# Side-chain swaps in a minibinder against a Campylobacterales acyltransferase

The target was an acyltransferase from Campylobacterales: MLKKYFLEYLDQFIYSFLYKNVGIMPIRLCKFIAVYYPDARIRKLYWERMGVQFGKNSFANIGLNIIFNRIENIKVFIGNNVSIARDCTLIVDSGPCNNSFLLDCEYVKNKLIHDGDAKIIIEDDVWIGANVTIMPNVKIKKGSIIGACSLVTKDTEEYTIYAGTPAKKIKKIL

The starting design was a 67-residue minibinder with four helices: DELTPEEARLLFGSEEDAQENADFLVETGDPREFLKNQPPAARRARKIIFEDLPNLSPEMRAVLDEF

Computed backbone of the complex, before any changes:
């Protein structure tokens, strides 16, 4: 009985500590908290601290991973009433940072690395299923539904179901 | 338009995650606004998922009954 009440108090204390200290939390901890903390309110708060824009009533389940080269280049814009299921990956930018030959390659520099220009936009009323991966410069348009385990490589149409790897239009729903 | 059973399976998640989503909307959001703005097929799927939750709050239950 007393141990149960103490653990409940500790849980609330941890929540309050994370909420109050979001502005000064070291970035490595922010990403860990944003990805894994078992409370959607805290995860959303910490993604916002890192520069992700979330609209009203929008949430992501545990395991959202956002891949970027520099934190100031996180250009992820999520609208209102968006639901993102667990273990999704948003690839904003990436590069072969450990391979000097590839880093100097014109094809990699000009075609594959976006150097802070890429963004991902998820418009209002979108529902993204579990384990979805979204490539750079993709806009998921209003009211779209993305089936679980899909790879989205191109913009969607509004109010349309997409699924697959790569994701393809399945059906318009309005 | 209605989701087929196969299409609906694309949206299924864990009960634990669905419970967290429902709680989030009640505690920090506006569950009525969230459901009202969903495409009708998605709204129906979300209502079914939420209504089956074992720990559904009375506030969320009341909202779901409106739809």
């Amino acid at each position: 009985m007393l141990k149960k009440y103490f653990l409940e108090y500790l849980d609330q204390f941890i929540y309050s500590f994370l909420y109050k200290n979001v502005g000064i939390m070291p970035i490595r901890l922010c990403k860990f908290i944003a990805v894994y903390y078992p409370d959607a309110r805290i995860r959303k708060l910490y993604w916002e601290r890192m520069g992700v824009q979330f609209g009203k009533n929008s949430f992501a389940n545990i395991g959202l991973n956002i891949i970027f080269n520099r934190i100031e280049n996180i250009k992820v814009f999520i609208g209102n009433n968006v639901s993102i299921a667990r273990d999704c990956t948003l690839i904003v930018d990436s590069g072969p940072c450990n391979n000097s030959f590839l880093l100097d390659c014109e094809y990699v520099k000009n075609k594959l690395i976006h150097d802070g220009d890429a963004k991902i936009i998820i418009e209002d009323d979108v529902w993204i299923g579990a384990n979805v991966t979204i490539m750079p410069n993709v806009k998921i348009k209003k009211g779209s539904i993305i089936g679980a385990c899909s790879l989205v490589t191109k913009d969607t149409e509004e109010y349309t179901i997409y699924a697959g790897t790569p994701a393809k239009k399945i059906k318009k729903i309005l | 338009d209605e989701l087929t059973p196969e299409e609906a399976r694309l949206l299924f998640g864990s009960e634990e995650d669905a419970q967290e989503n429902a709680d989030f909307l009640v505690e920090t959001g506006d569950p009525r606004e969230f459901l009202k703005n969903q495409p009708p097929a998605a709204r129906r799927a979300r209502k079914i998922i939420f209504e089956d939750l074992p720990n559904l709050s009375p506030e969320m239950r009341a909202v779901l009954d409106e739809f």

The site combined a hydrophobic patch with a more polar stretch. Binder helices 1 and 4 converged on the target's Trp127, with helix 1 also reaching its Ile145 and Ile161. Helix 2 covered target Phe59 and formed salt bridges with target Arg41, Arg43 and Arg86, while helix 3 lay against target Asn57 and Asn81.

Every structure and outcome here came from prediction, with no affinity measured. A script chose the swaps, and each candidate was compared with the parent sequence, the best design up to that point.

## 1. Asp1 to Gln

Swapping the binder's Asp1 to Gln was computed to be strongly unfavorable. Aspartate had only grazed target Lys171 and Lys172. Glutamine rested against Lys171, but binder Glu2 lost its backbone hydrogen bond to that lysine, and binder Leu10 and Leu25 lost some packing. Removing a negative charge beside lysines may have cost more than a new contact between binder Phe12 and target Trp127 returned.

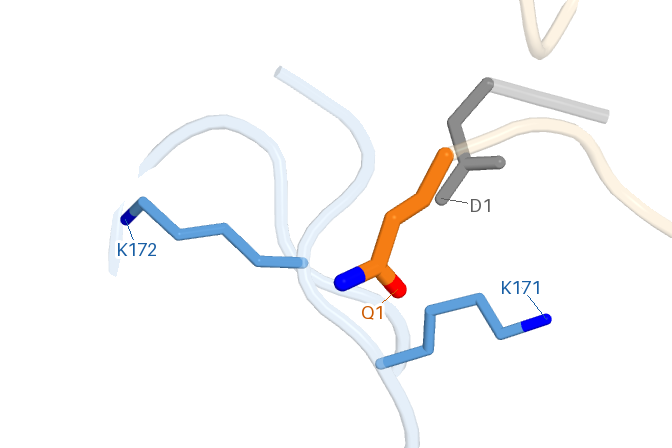
Binder Asp1 to Gln near target Lys171 and Lys172, with the old side chain in gray, the new one in orange and target residues in blue. Dashes in these pictures mark polar contacts in a single prediction; a bond that most other predictions lack is treated as absent in the text.

## 2. Leu11 to Trp, Glu33 to His, Ala42 to Ile

Together, Leu11 to Trp, Glu33 to His and Ala42 to Ile were computed to be highly unfavorable. Binder Leu11 and Ala42 had both leaned on target Trp127, while Glu33 hydrogen-bonded to target Asn57. The candidate could not be placed reliably. Crowding around Trp127 was plausible, but no single swap could be blamed.

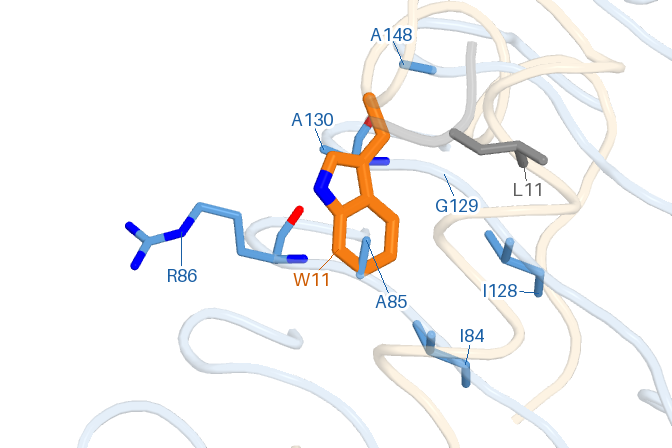
Binder Leu11 to Trp, overlaid on the parent's pose, near target Ile128, Gly129 and Ala130.

## 3. Pro40 to Ile

Pro40 to Ile, at the start of binder helix 4, was computed to be unfavorable. Proline had sat against target Leu174, whereas isoleucine found no lasting partner, and binder Leu25 and Phe34 came away from target Phe59. Proline often suits the first turn of a helix, so it may also have helped set the local shape.

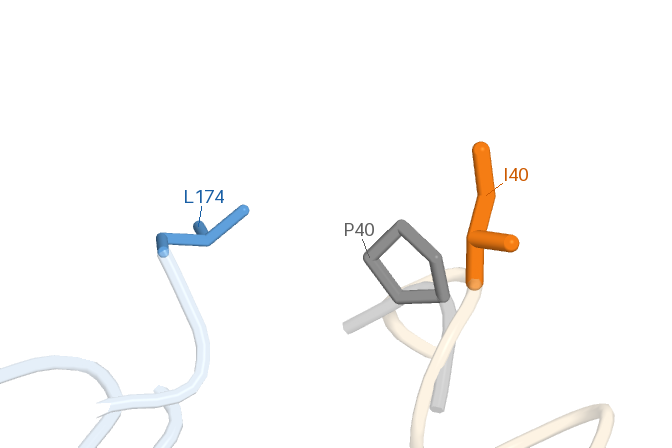
Binder Pro40 to Ile beside target Leu174.

## 4. Leu10 to Ile

The computed effect of Leu10 to Ile in binder helix 1 was very unfavorable. Leucine had lain against target Gly147 and shared a backbone hydrogen bond with target Ala148. With isoleucine, the binding geometry became uncertain. The two are the same size, but isoleucine branches next to the backbone, which may have hindered such a close approach.

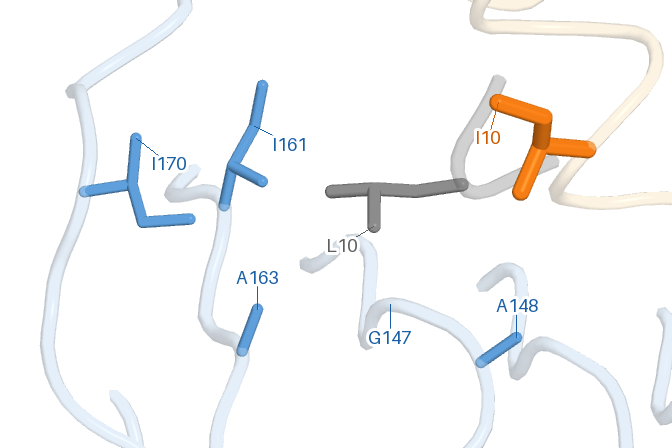
Binder Leu10 to Ile, overlaid on the parent's pose, near target Gly147, Ala148 and Ile161.

## 5. Asp17 to Glu

In binder helix 2, Asp17 to Glu was computed to be strongly unfavorable. Aspartate had touched target Asn61 and formed a salt bridge with target Arg86, and no dependable complex emerged with glutamate. Since the charge was unchanged, side-chain length probably mattered here.

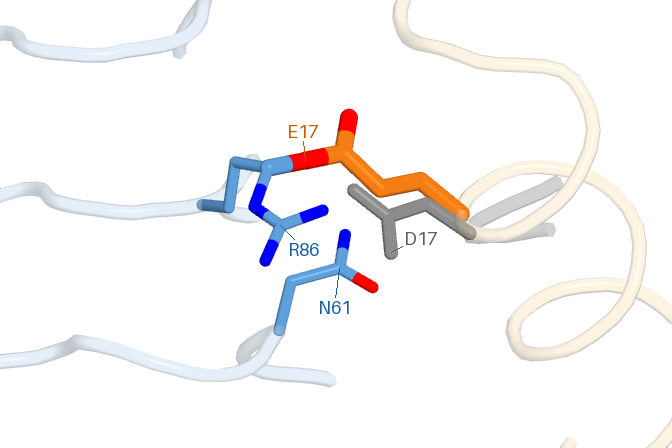
Binder Asp17 to Glu with target Asn61 and Arg86.

## 6. Leu11 to Phe, Gly29 to Gln, Asn37 to Ser

The candidate combining Leu11 to Phe, Gly29 to Gln and Asn37 to Ser was computed to be highly unfavorable, and its position on the target was unresolved. Binder Gly29 and Asn37 had been peripheral, while Leu11 had nestled against target Trp127 and Ile145. A ring may have fitted poorly there, though losing a flexible loop glycine could also have hurt.

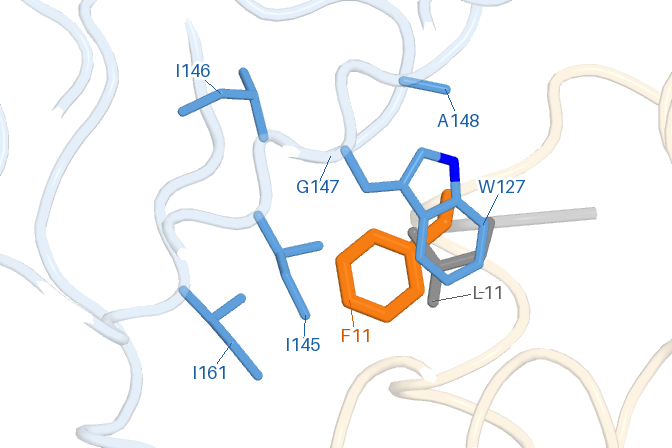
Binder Leu11 to Phe near target Trp127, Ile145 and Gly147.

## 7. Glu2 to Arg, Glu7 to Tyr, Ala42 to Glu

Changing Glu2 to Arg, Glu7 to Tyr and Ala42 to Glu gave a very unfavorable computed result. Target Lys171 had engaged the backbone of binder Glu2 and the charge of Glu7, while binder Ala42 met target Trp127. The new arrangement could not be trusted. A charge forced against tryptophan was one possible cause among several.

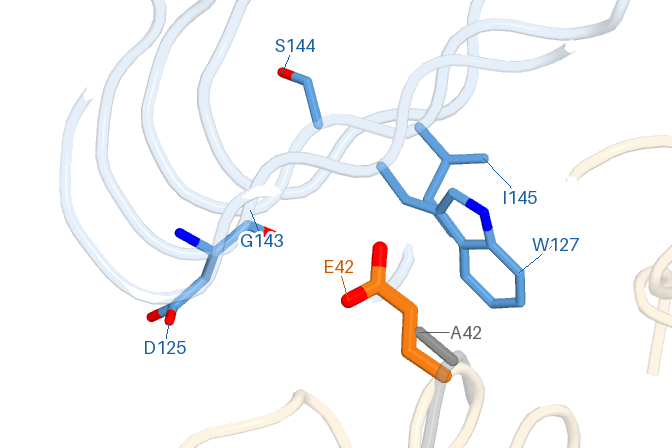
Binder Ala42 to Glu near target Asp125, Trp127 and Ile145.

## 8. Leu25 to Val

Leu25 to Val in binder helix 2 was computed to be sharply unfavorable. Leucine had reached target Asn57 and Phe59, but the valine candidate had no convincing placement. Valine is shorter and less suited to helices, and either property could have contributed.

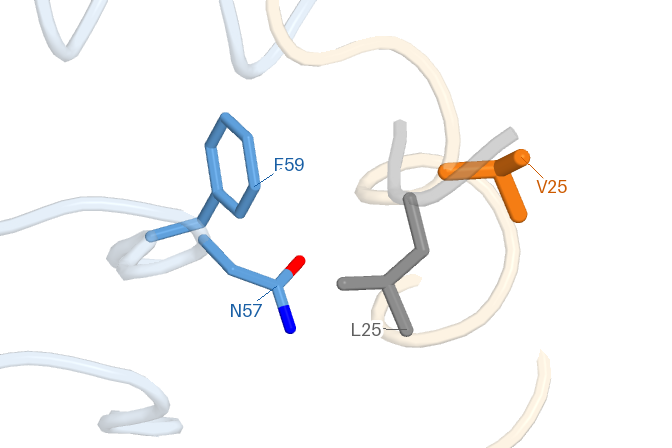
Binder Leu25 to Val with target Asn57 and Phe59.

## 9. Leu10 to Val

Shortening binder Leu10 to Val was computed to be strongly unfavorable. Valine merely brushed target Ala148, without leucine's backbone hydrogen bond or its contact with target Gly147. As with isoleucine, branching beside the backbone seemed a poor match for this helical position.

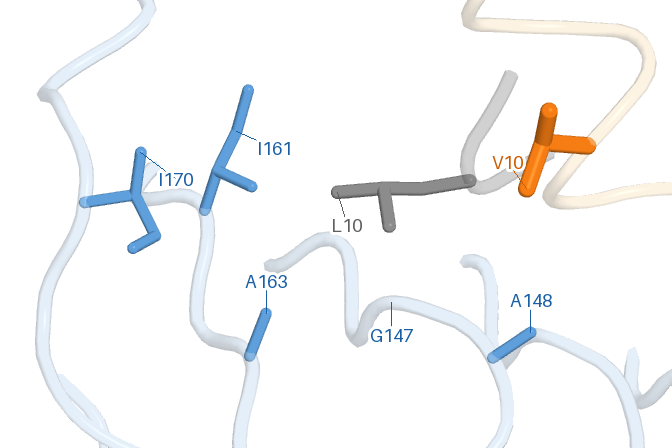
Binder Leu10 to Val near target Gly147, Ala148 and Ile161.

## 10. Leu25 to Gln

For Leu25 to Gln, the computed outcome was highly unfavorable. Leucine's contacts with target Asn57 and Phe59 gave way to an ill-defined complex. Glutamine is comfortable in helices, so this result and the valine one together suggested a need for leucine's nonpolar shape, at the interface or within the binder's own fold.

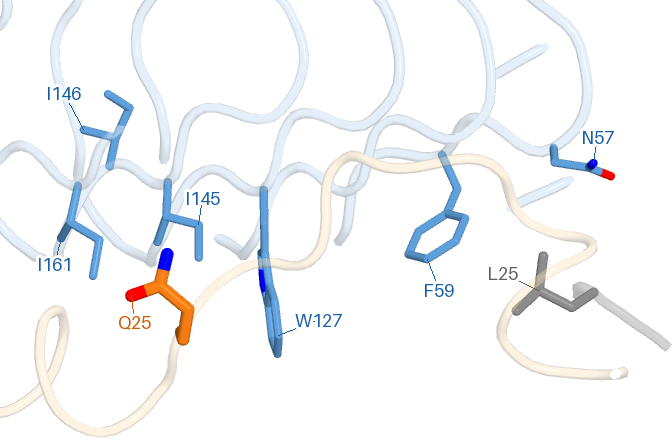
Binder Leu25 to Gln, overlaid on the parent's pose, with target residues including Asn57 and Phe59.

## 11. Glu7 to Phe, Leu10 to Ser, Thr28 to Glu

Together, Glu7 to Phe, Leu10 to Ser and Thr28 to Glu were computed to be favorable, and this candidate replaced the starting design as the parent sequence. Binder Glu7 had touched target Ile161 and formed a salt bridge with target Lys171. Phenylalanine instead settled on target Ile145, joined by binder Leu3. Binder Ser10 only skimmed target Ala148, but its neighbor Leu11 gained contact with target Gly129 and a backbone hydrogen bond with target Ala130. Binder Glu28 lay against target Arg41 as threonine had, adding a complementary charge but no salt bridge.

The new contacts around helix 1 may have outweighed the losses, which included binder Leu25 and Phe34 leaving target Phe59. No swap was tested alone, so serine might have helped or simply been tolerated.

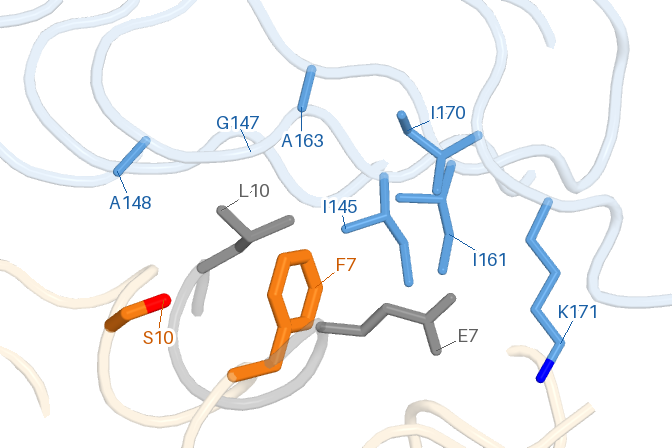
Binder Glu7 to Phe and Leu10 to Ser near target Ile145, Ala148, Ile161 and Lys171.

## 12. Ser14 to Glu, Glu33 to Trp, Asn37 to Gln

Against the new parent sequence, Ser14 to Glu, Glu33 to Trp and Asn37 to Gln were computed to be very unfavorable. No reliable binding mode remained. All three binder positions had made only glancing contacts in this parent, so those did not explain the size of the drop.

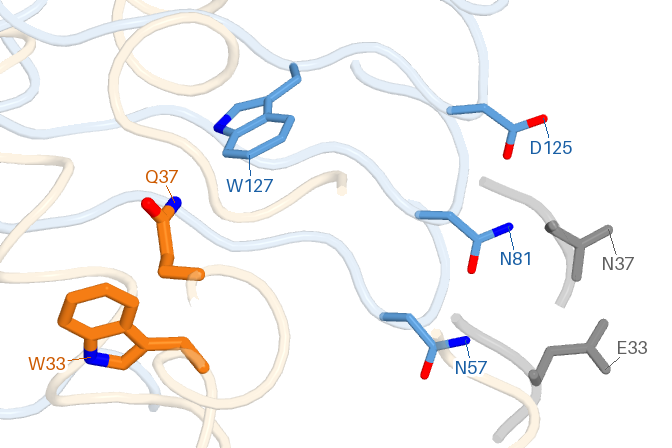
Binder Glu33 to Trp and Asn37 to Gln, overlaid on the parent's pose, near target Asn57, Asn81 and Asp125.

## 13. Ile49 to Ala

Trimming Ile49 to Ala in binder helix 4 was computed to be strongly unfavorable. Isoleucine had met target Trp127 in the starting design, but had no stable target contact in this parent, and neither did alanine. The contacts offered no explanation, though isoleucine may have supported the binder's fold.

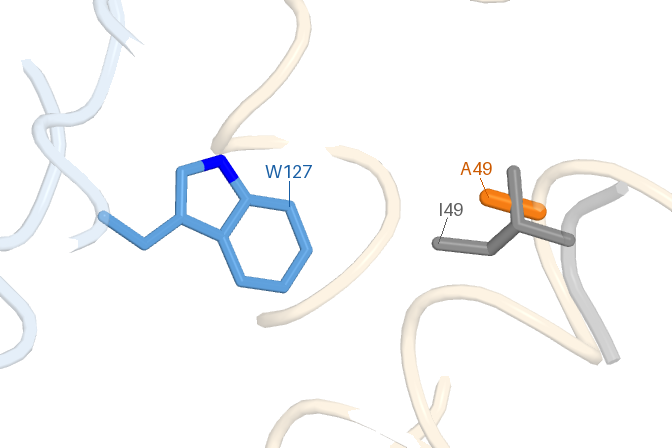
Binder Ile49 to Ala with target Trp127.

## 14. Arg46 to Tyr

Arg46 to Tyr in binder helix 4 was computed to be favorable and was carried into the parent sequence. Arginine had hydrogen-bonded to target Ser83 and rested on target Trp127. Tyrosine lost that bond but packed against both residues. Binder Ala45 and Ile49 regained contact with Trp127, and binder Phe7 reached target Ile161. An uncharged aromatic ring probably suited the tryptophan surface better and let the helix settle against it.

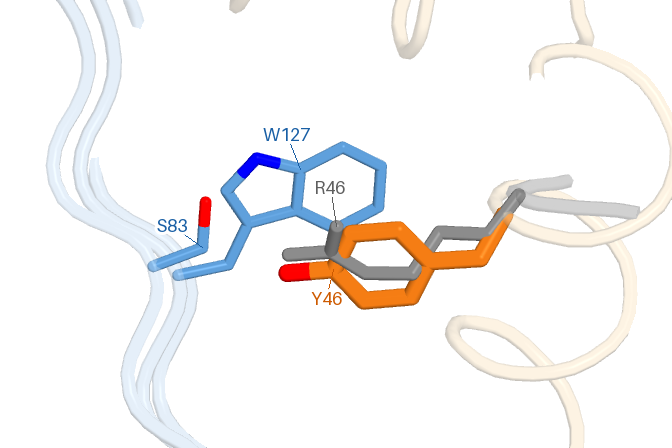
Binder Arg46 to Tyr with target Ser83 and Trp127.

## 15. Leu11 to Val, Glu33 to Leu, Tyr46 to Ser

Leu11 to Val, Glu33 to Leu and Tyr46 to Ser made a candidate computed to be highly unfavorable, with no trustworthy placement. Binder Leu11 and Tyr46 had both covered target Trp127, while Glu33 had a salt bridge with target Lys56 and a hydrogen bond with target Asn57. Smaller side chains at the tryptophan and the lost polar pairing could each have contributed.

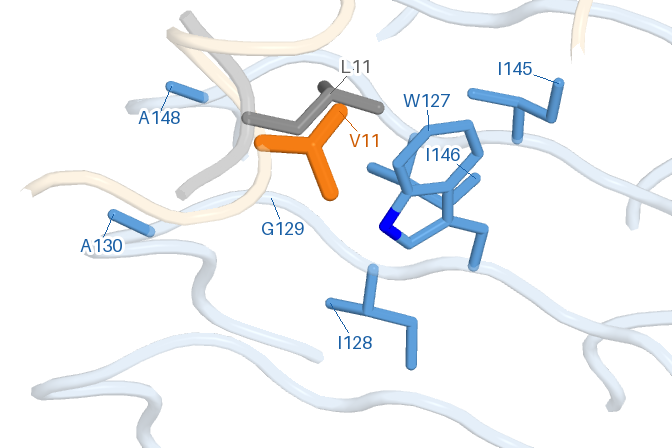
Binder Leu11 to Val near target Trp127, Gly129, Ala130 and Ile145.

## 16. Glu20 to Ala

In binder helix 2, Glu20 to Ala was computed to be about neutral, and the parent sequence was kept. Glutamate had formed a salt bridge with target Arg43 and hydrogen bonds with target Asn61 and the Ala40 backbone. Alanine just grazed target Phe59 and Asn61. Elsewhere, binder Phe24 gained contact with target Ser58, and binder Glu33 lost its salt bridge. Glu20's polar bonds may only have repaid the cost of taking its charge out of water.

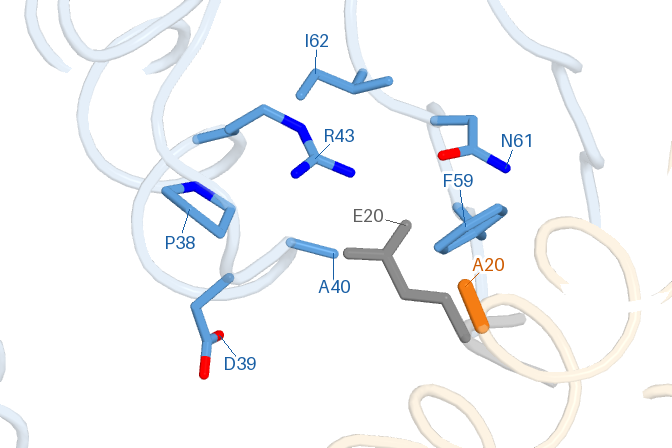
Binder Glu20 to Ala near target Ala40, Arg43, Phe59 and Asn61.

## What the predictions favored

The best design was candidate 14, computed to be far more favorable than the start. It carried Glu7 to Phe, Leu10 to Ser, Thr28 to Glu and Arg46 to Tyr: DELTPEFARSLFGSEEDAQENADFLVEEGDPREFLKNQPPAARRAYKIIFEDLPNLSPEMRAVLDEF

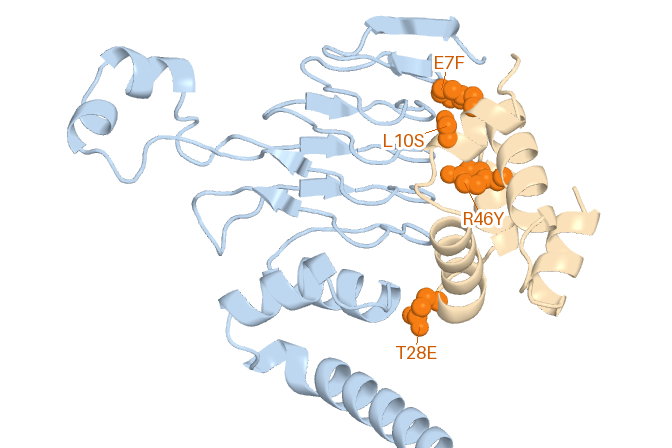
The final complex, with the target in pale blue, the binder in pale orange and side chains that differ from the start as orange spheres.

The predictions favored nonpolar and aromatic cover for the target's hydrophobic patch. Binder Leu11, Phe12, Ala42, Ala45, Tyr46 and Ile49 surrounded target Trp127, while binder Leu3 and Phe7 met target Ile145 and Ile161. Tyrosine at position 46 was the only gain traced to a single swap. Along the polar stretch, the modelled interface used a short acid at binder position 17 for target Arg86, Leu25 beside target Asn57, and Phe24, never varied, over target Phe59. Binder Glu20 appeared replaceable despite its bonds.

The predictions argued against isoleucine or valine at binder position 10, lengthening Asp17, shrinking Ile49, and the replacements tried for Asp1, Leu25 and Pro40. Candidates that altered binder Leu11, Glu33, Asn37 or Ala42 also fared poorly, though those swaps always came with others.